Nanobody substitutions against a periplasmic divalent cation tolerance protein

The target was a periplasmic divalent cation tolerance protein. The nanobody's site on it spanned a helical patch, neighboring loops and strands rich in aromatic residues.

Target sequence: MDSIVLVYTTFSNLEEARAISEELLNKKLIICVNIFPKVNSLYLWKGEIHNSYEIVTIMKSRSDQVDGIIKKIEAMHSYDQPAVIVIPIEKTNKSFTNWVNNVLI

Starting nanobody: QVQLQESGGGLVQAGGSLRLSCAASGSTIIKDVMGWYRQAPGKQRELLASIYPSGLALYADSVKDRFTISRDNAKNTVYLQINSLKPEDTAVYYCNSVRFMYPGIYDEYWGQGTQVTVSS

Predicted structure:
Amino acid sequence: MDSIVLVYTTFSNLEEARAISEELLNKKLIICVNIFPKVNSLYLWKGEIHNSYEIVTIMKSRSDQVDGIIKKIEAMHSYDQPAVIVIPIEKTNKSFTNWVNNVLI
Amino acid sequence: QVQLQESGGGLVQAGGSLRLSCAASGSTIIKDVMGWYRQAPGKQRELLASIYPSGLALYADSVKDRFTISRDNAKNTVYLQINSLKPEDTAVYYCNSVRFMYPGIYDEYWGQGTQVTVSS
């Protein structure tokens, strides 16, 4: 029933990424996070390509936590409309699955 | 649009304290990253502290143990408590608001500034 998911979002700076990630960890909404500093972002805005630097986070959790994760990130995020993208995982190793289930009860 | 007005500056002796206020009008600041900067004559404007919608407060190393930023969203106001003041803290202090729409796209607003003068 409950599968493991990745949750992808981005931030304008590392300190915010760390603070929000720590809140999610403390609330046991996610089990771990990878933080990728200084990612080059290209995107369309009003018909033009823009370039900026961002922080990318890839969070690992269980599918039953997703609604809570999205709600919390939207409330805390400094972007007006942050992208919070959930990626389902087809399969993971059993020991990692056991760890997730032990932490997230 | 957000308009920012600082107050609470003045002349103070070294070792003293001041509480600066930044009142916002025209729009709520609840989703903004709020900041305090200062600029001494002939120097670059320096970021001192910022406070995020999450409540995260970040400080420059030079003021970390002496300054405290806080926000009162109900009053649409941001504060900077500045303690143990030194003559080198003499500057014009500015409030700043950043409203991010998405990465690299933001509106930025500045107050007019308030003078802080620390005598030895």

Nothing was measured at the bench: all structures and effects on binding were predicted. Numbering is sequential along each chain, with no antibody scheme. Target residues are labeled as such, and all others are the nanobody's. Each variant was made from the best design so far, called the reference, and compared with it.

The first variant, S54R, put a long, positive side chain in CDR2, the second binding loop, where serine had rested against target M76. The short version for S54R: likely worse binding. The model could not place the variant reliably, so crowding by arginine was only a possible explanation.

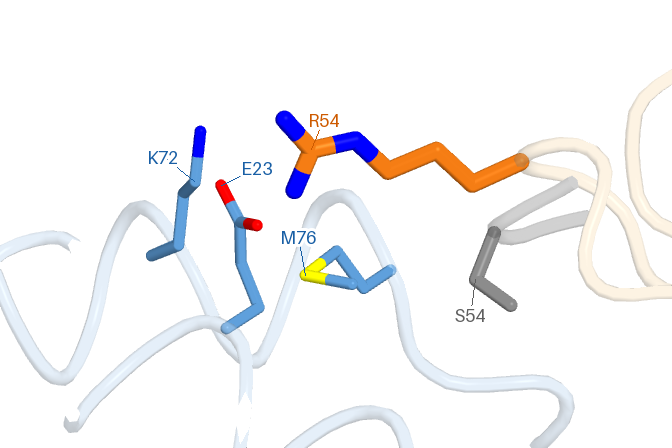
S54R laid onto the reference pose near target E23, K72 and M76, with the old side chain gray, the new one orange and target residues blue. Dashes in these pictures mark polar contacts in a single prediction; the text counts only contacts that most of the models share.

Y52V shortened a CDR2 tyrosine that lay against target N13 and E16 and hydrogen-bonded to the former. According to the structural model, it decreased binding. No dependable pose emerged, but valine lacks both the ring and the hydroxyl, and probably could not reach the same partners.

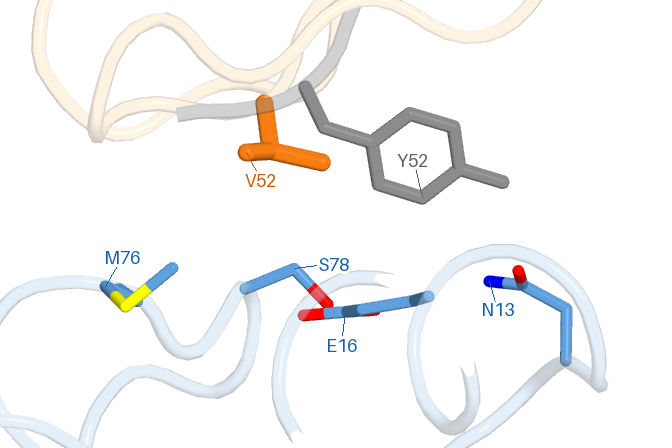
Y52V beside target N13, E16, M76 and S78.

L58F/Y102Q changed two loops at once. L58 in CDR2 had leaned on target E15, while Y102 in CDR3 only grazed target Y79, Q81 and A83. From what the model said, the pair likely diminished binding. The resulting geometry was uncertain, and neither substitution could be blamed individually.

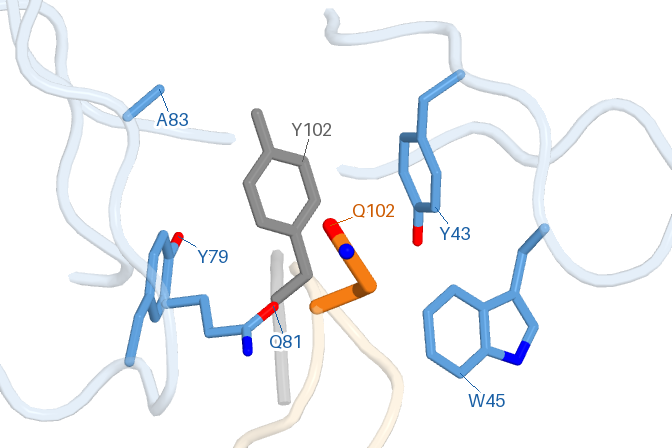
Y102Q with target Y43, W45, Y79, Q81 and A83.

S54F/I105Y introduced two aromatic rings, replacing the serine against target M76 and a CDR3 isoleucine against target Y43 and W45. In short, binding was predicted to be worse. Either ring might have been too bulky, but there was no trustworthy pose in which to check.

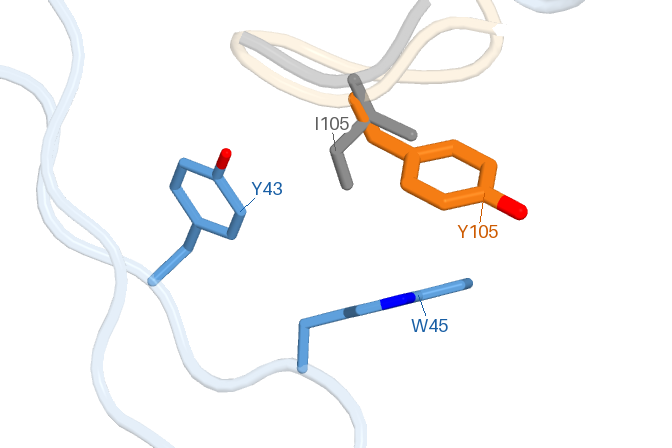
I105Y next to target Y43 and W45.

F100L replaced a CDR3 phenylalanine that touched target S12, S78 and Y79 and shared a backbone hydrogen bond with target D80. According to the model, it increased binding, and this variant became the reference. Leucine kept the hydrogen bond and the contact with target Y79. Elsewhere, Y52 gained contact with target S78, L56 with target E16, and R99 with target D80. A smaller hydrophobic side chain may have let the surrounding loops settle closer.

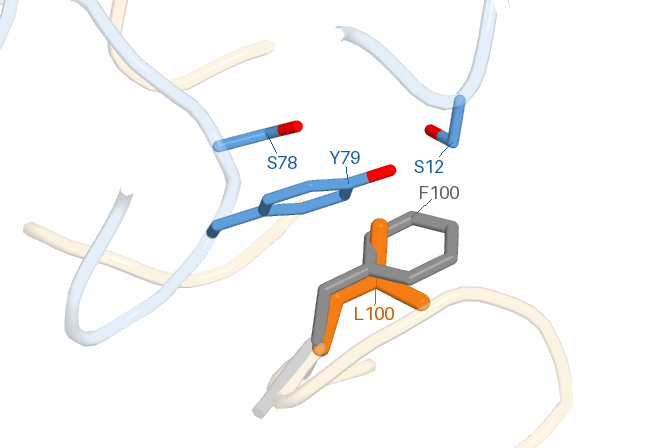
F100L among target S12, S78 and Y79.

Y52Q exchanged the tyrosine, now lying against target E16 and S78, for a flexible amide. The model indicated that this greatly diminished binding, and it found no convincing placement. Glutamine can form hydrogen bonds and valine is hydrophobic, yet neither stood in for tyrosine, which suggested that the broad ring mattered.

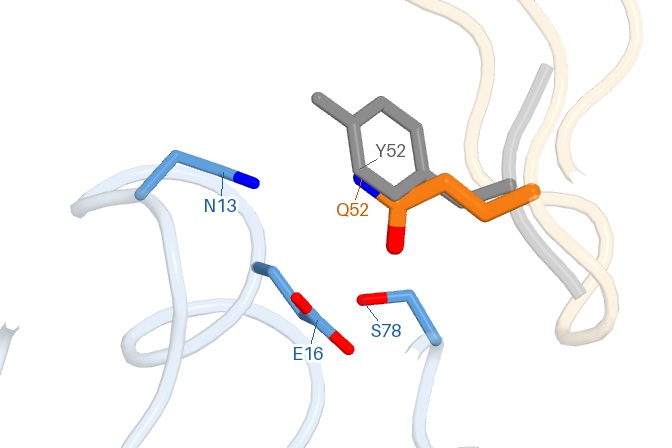
Y52Q near target N13, E16 and S78.

L56F enlarged a CDR2 leucine seated on the target's helical residues E15, E16 and A19. The short version for L56F: likely much worse binding. The arrangement of the complex was unresolved, though a rigid ring may have fitted this helix surface less well than leucine's branched tip.

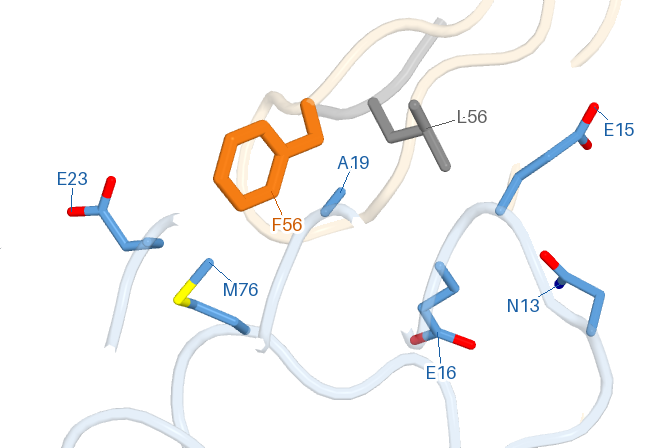
L56F with target N13, E15, E16, A19, E23 and M76.

L56N/L100I made that same helix-facing leucine polar and moved the branch point of L100, which touched target Y79 and bonded to the backbone of target D80. According to the model, binding decreased sharply, with no reliable pose. Lost hydrophobic contact at 56 or branching near the backbone at 100 could each have contributed.

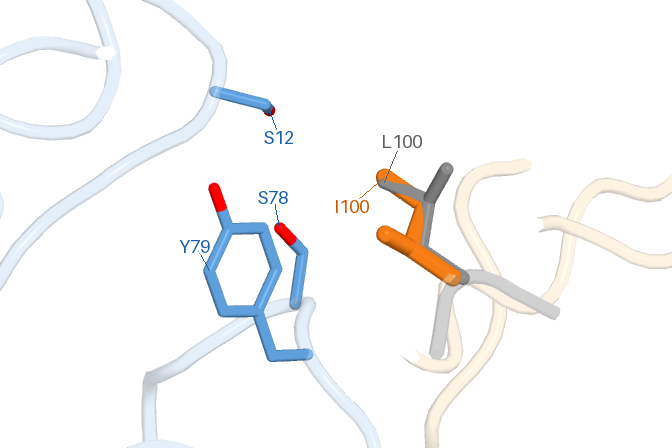
L100I beside target S12, S78 and Y79.

V98I added one carbon to a CDR3 residue that made no consistent contact with the target. From what the model said, it likely had little effect on binding, and the reference stayed. Isoleucine did not engage the target either, and R99 lost its contact with target D80 at no evident cost.

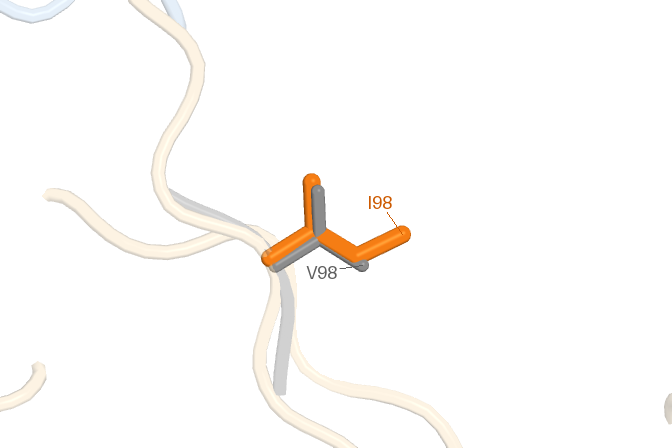
V98I, with no target residue close enough to draw.

D32N/V98I repeated that substitution and also removed a negative charge in CDR1, at another position without a lasting target contact. In brief, predicted binding improved, and both substitutions joined F100L in the reference. Neither new residue engaged the target, and R99 again lost contact with target D80, so the contacts did not explain the gain. Since V98I alone had been neutral, D32N appeared responsible, by itself or together with V98I. Shedding a negative charge might have suited a site with several acidic residues.

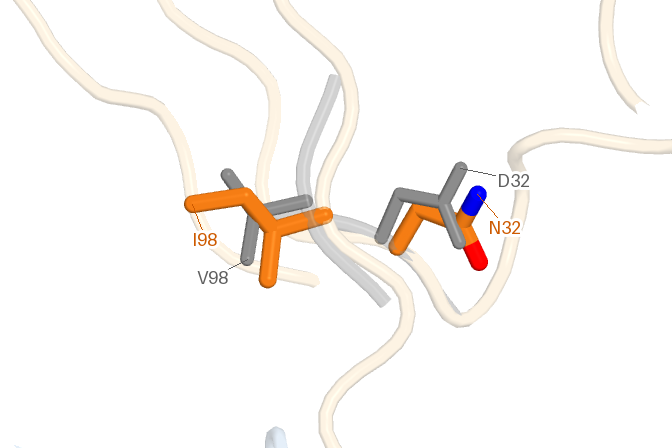
D32N/V98I, with no target residue near enough to show.

S54M lengthened the serine that touched target M76 and now also shared a backbone hydrogen bond with it. According to the structural model, binding decreased. Methionine reached target A19, I20 and M76, but the backbone bond disappeared, as did the bond from Y52 to target N13. Extra bulk probably displaced the loop, which would fit the earlier variants with large residues at 54. More contacts need not mean a better fit.

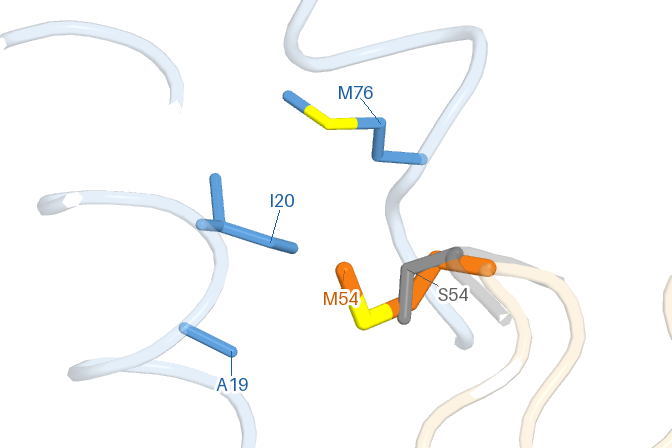
S54M near target A19, I20 and M76.

L100W put the largest aromatic side chain where leucine met target Y79 and bonded to the backbone of target D80. The model suggested greatly diminished binding. Tryptophan kept both interactions, but S54 lost its backbone bond to target M76, and Y102 lost the hydrogen bond and packing it had by then formed with target E54. Since leucine had also outperformed phenylalanine, large rings here seemed to hold other parts of the interface away.

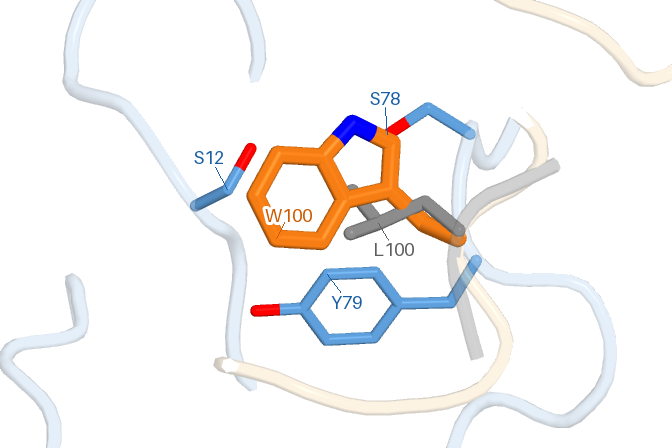
L100W among target S12, S78 and Y79.

G104D gave an acidic side chain to a CDR3 glycine that had only brushed target Y43. The short version for G104D: likely better binding, so it was carried forward. Aspartate hydrogen-bonded to target Y43 and H50. M101 gained contact with target D80 and I105 with target H50, while Y102 left target E54 and met target W45. Tyrosine and histidine can both donate hydrogen bonds to a carboxylate, which probably anchored the loop against the strands.

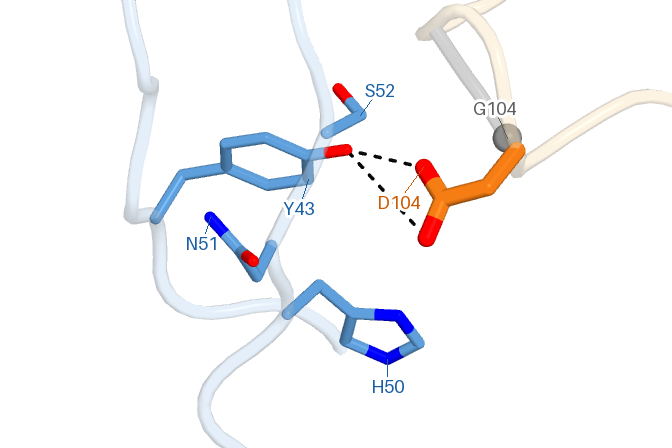
G104D with target Y43, H50, N51 and S52.

L56S placed a small polar residue where leucine covered target E15, E16 and A19. According to the model, it decreased binding. Serine touched only target E15, bonding to its backbone. K31 gained a bond to the backbone of target Y79 and S54 shifted its packing from target M76 to target I20, but Y52 lost its bond to target N13. The new bonds apparently did not repay the lost coverage. Taken with L56F, this pointed to a need for a medium-sized hydrophobic residue.

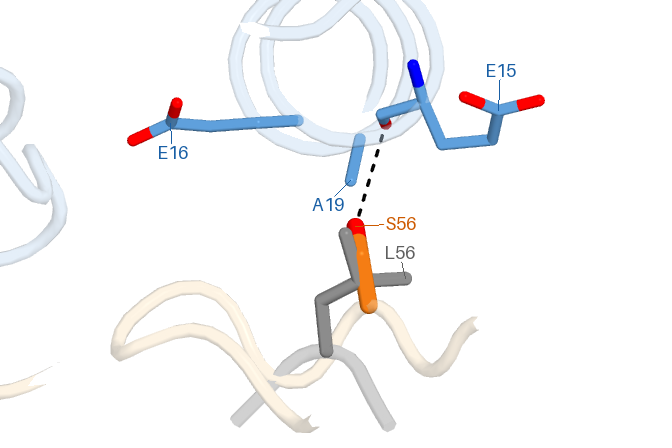
L56S beside target E15, E16 and A19.

Y102L removed a ring that now lay against target Y43 and W45. From what the model said, binding was likely about the same, and the reference kept its tyrosine. Leucine retained contact with target Y43, and D104 gained packing there, perhaps offsetting the lost contact with target W45.

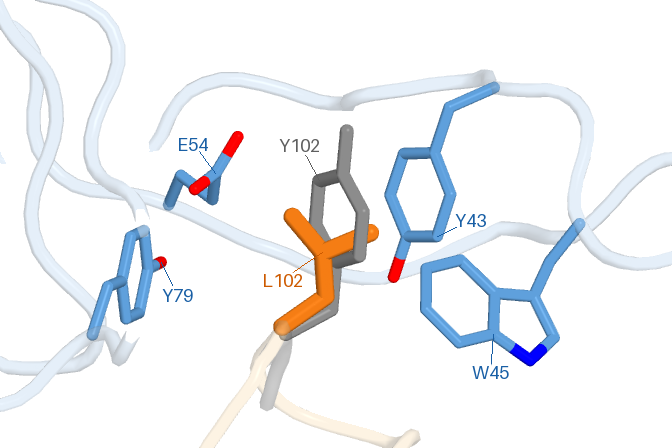
Y102L near target Y43, W45, E54 and Y79.

P53Y replaced a CDR2 proline resting on target S78. In short, the prediction was worse binding. Tyrosine touched target A75 instead, and S54 lost its backbone bond to target M76. Proline restricts the backbone and may have held its neighbor in position for that bond.

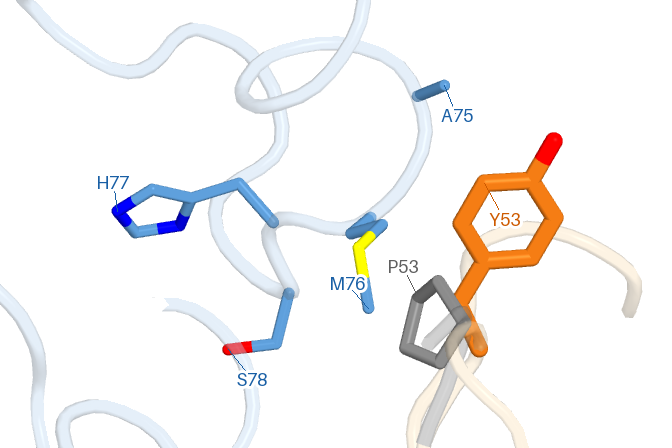
P53Y with target A75, M76, H77 and S78.

The best design overall carried D32N/V98I/F100L/G104D. It was predicted to bind far better than the starting nanobody, and its interface was modeled with confidence.

Final nanobody: QVQLQESGGGLVQAGGSLRLSCAASGSTIIKNVMGWYRQAPGKQRELLASIYPSGLALYADSVKDRFTISRDNAKNTVYLQINSLKPEDTAVYYCNSIRLMYPDIYDEYWGQGTQVTVSS

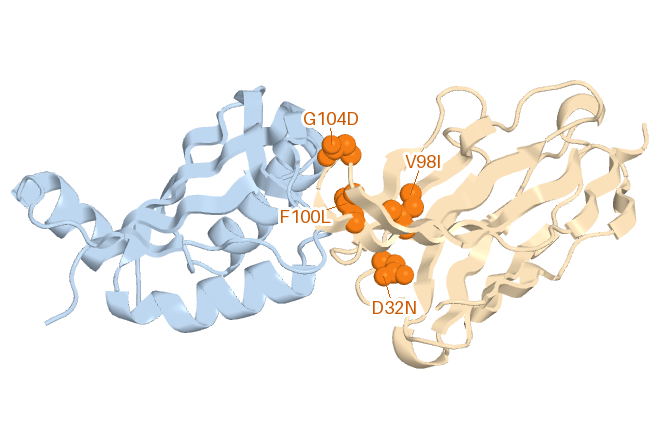
The whole final complex, with the target pale blue, the nanobody pale orange and side chains that differ from the start as orange spheres.

On the helical side of the site, the predictions favored keeping CDR2 as it began. That meant an aromatic Y52 bonded to target N13, a rigid P53 against target S78, a small S54 sharing a backbone bond with target M76, and a medium-sized hydrophobic L56 across target E15, E16 and A19. L58 rested on target E15, and K31 in CDR1 bonded to the backbones of target E74 and H77, although neither was tested alone. Outside the direct contacts, neutral N32 was favored in the company of I98.

Across the target's loops and strands, the predictions favored a CDR3 with leucine at 100, against target S78 and Y79 and backbone-bonded to target D80, and a short hydrogen-bond acceptor at 104 for target Y43 and H50. In the final model, R99 formed a salt bridge with target D80, while M101, Y102, P103 and I105 between them covered target Y43, W45, H50 and Y79. Position 102 also tolerated leucine. The changes to avoid, as modeled, were added bulk at 54, large rings at 53, 56 or 100, a small polar residue at 56, and loss of the ring at 52.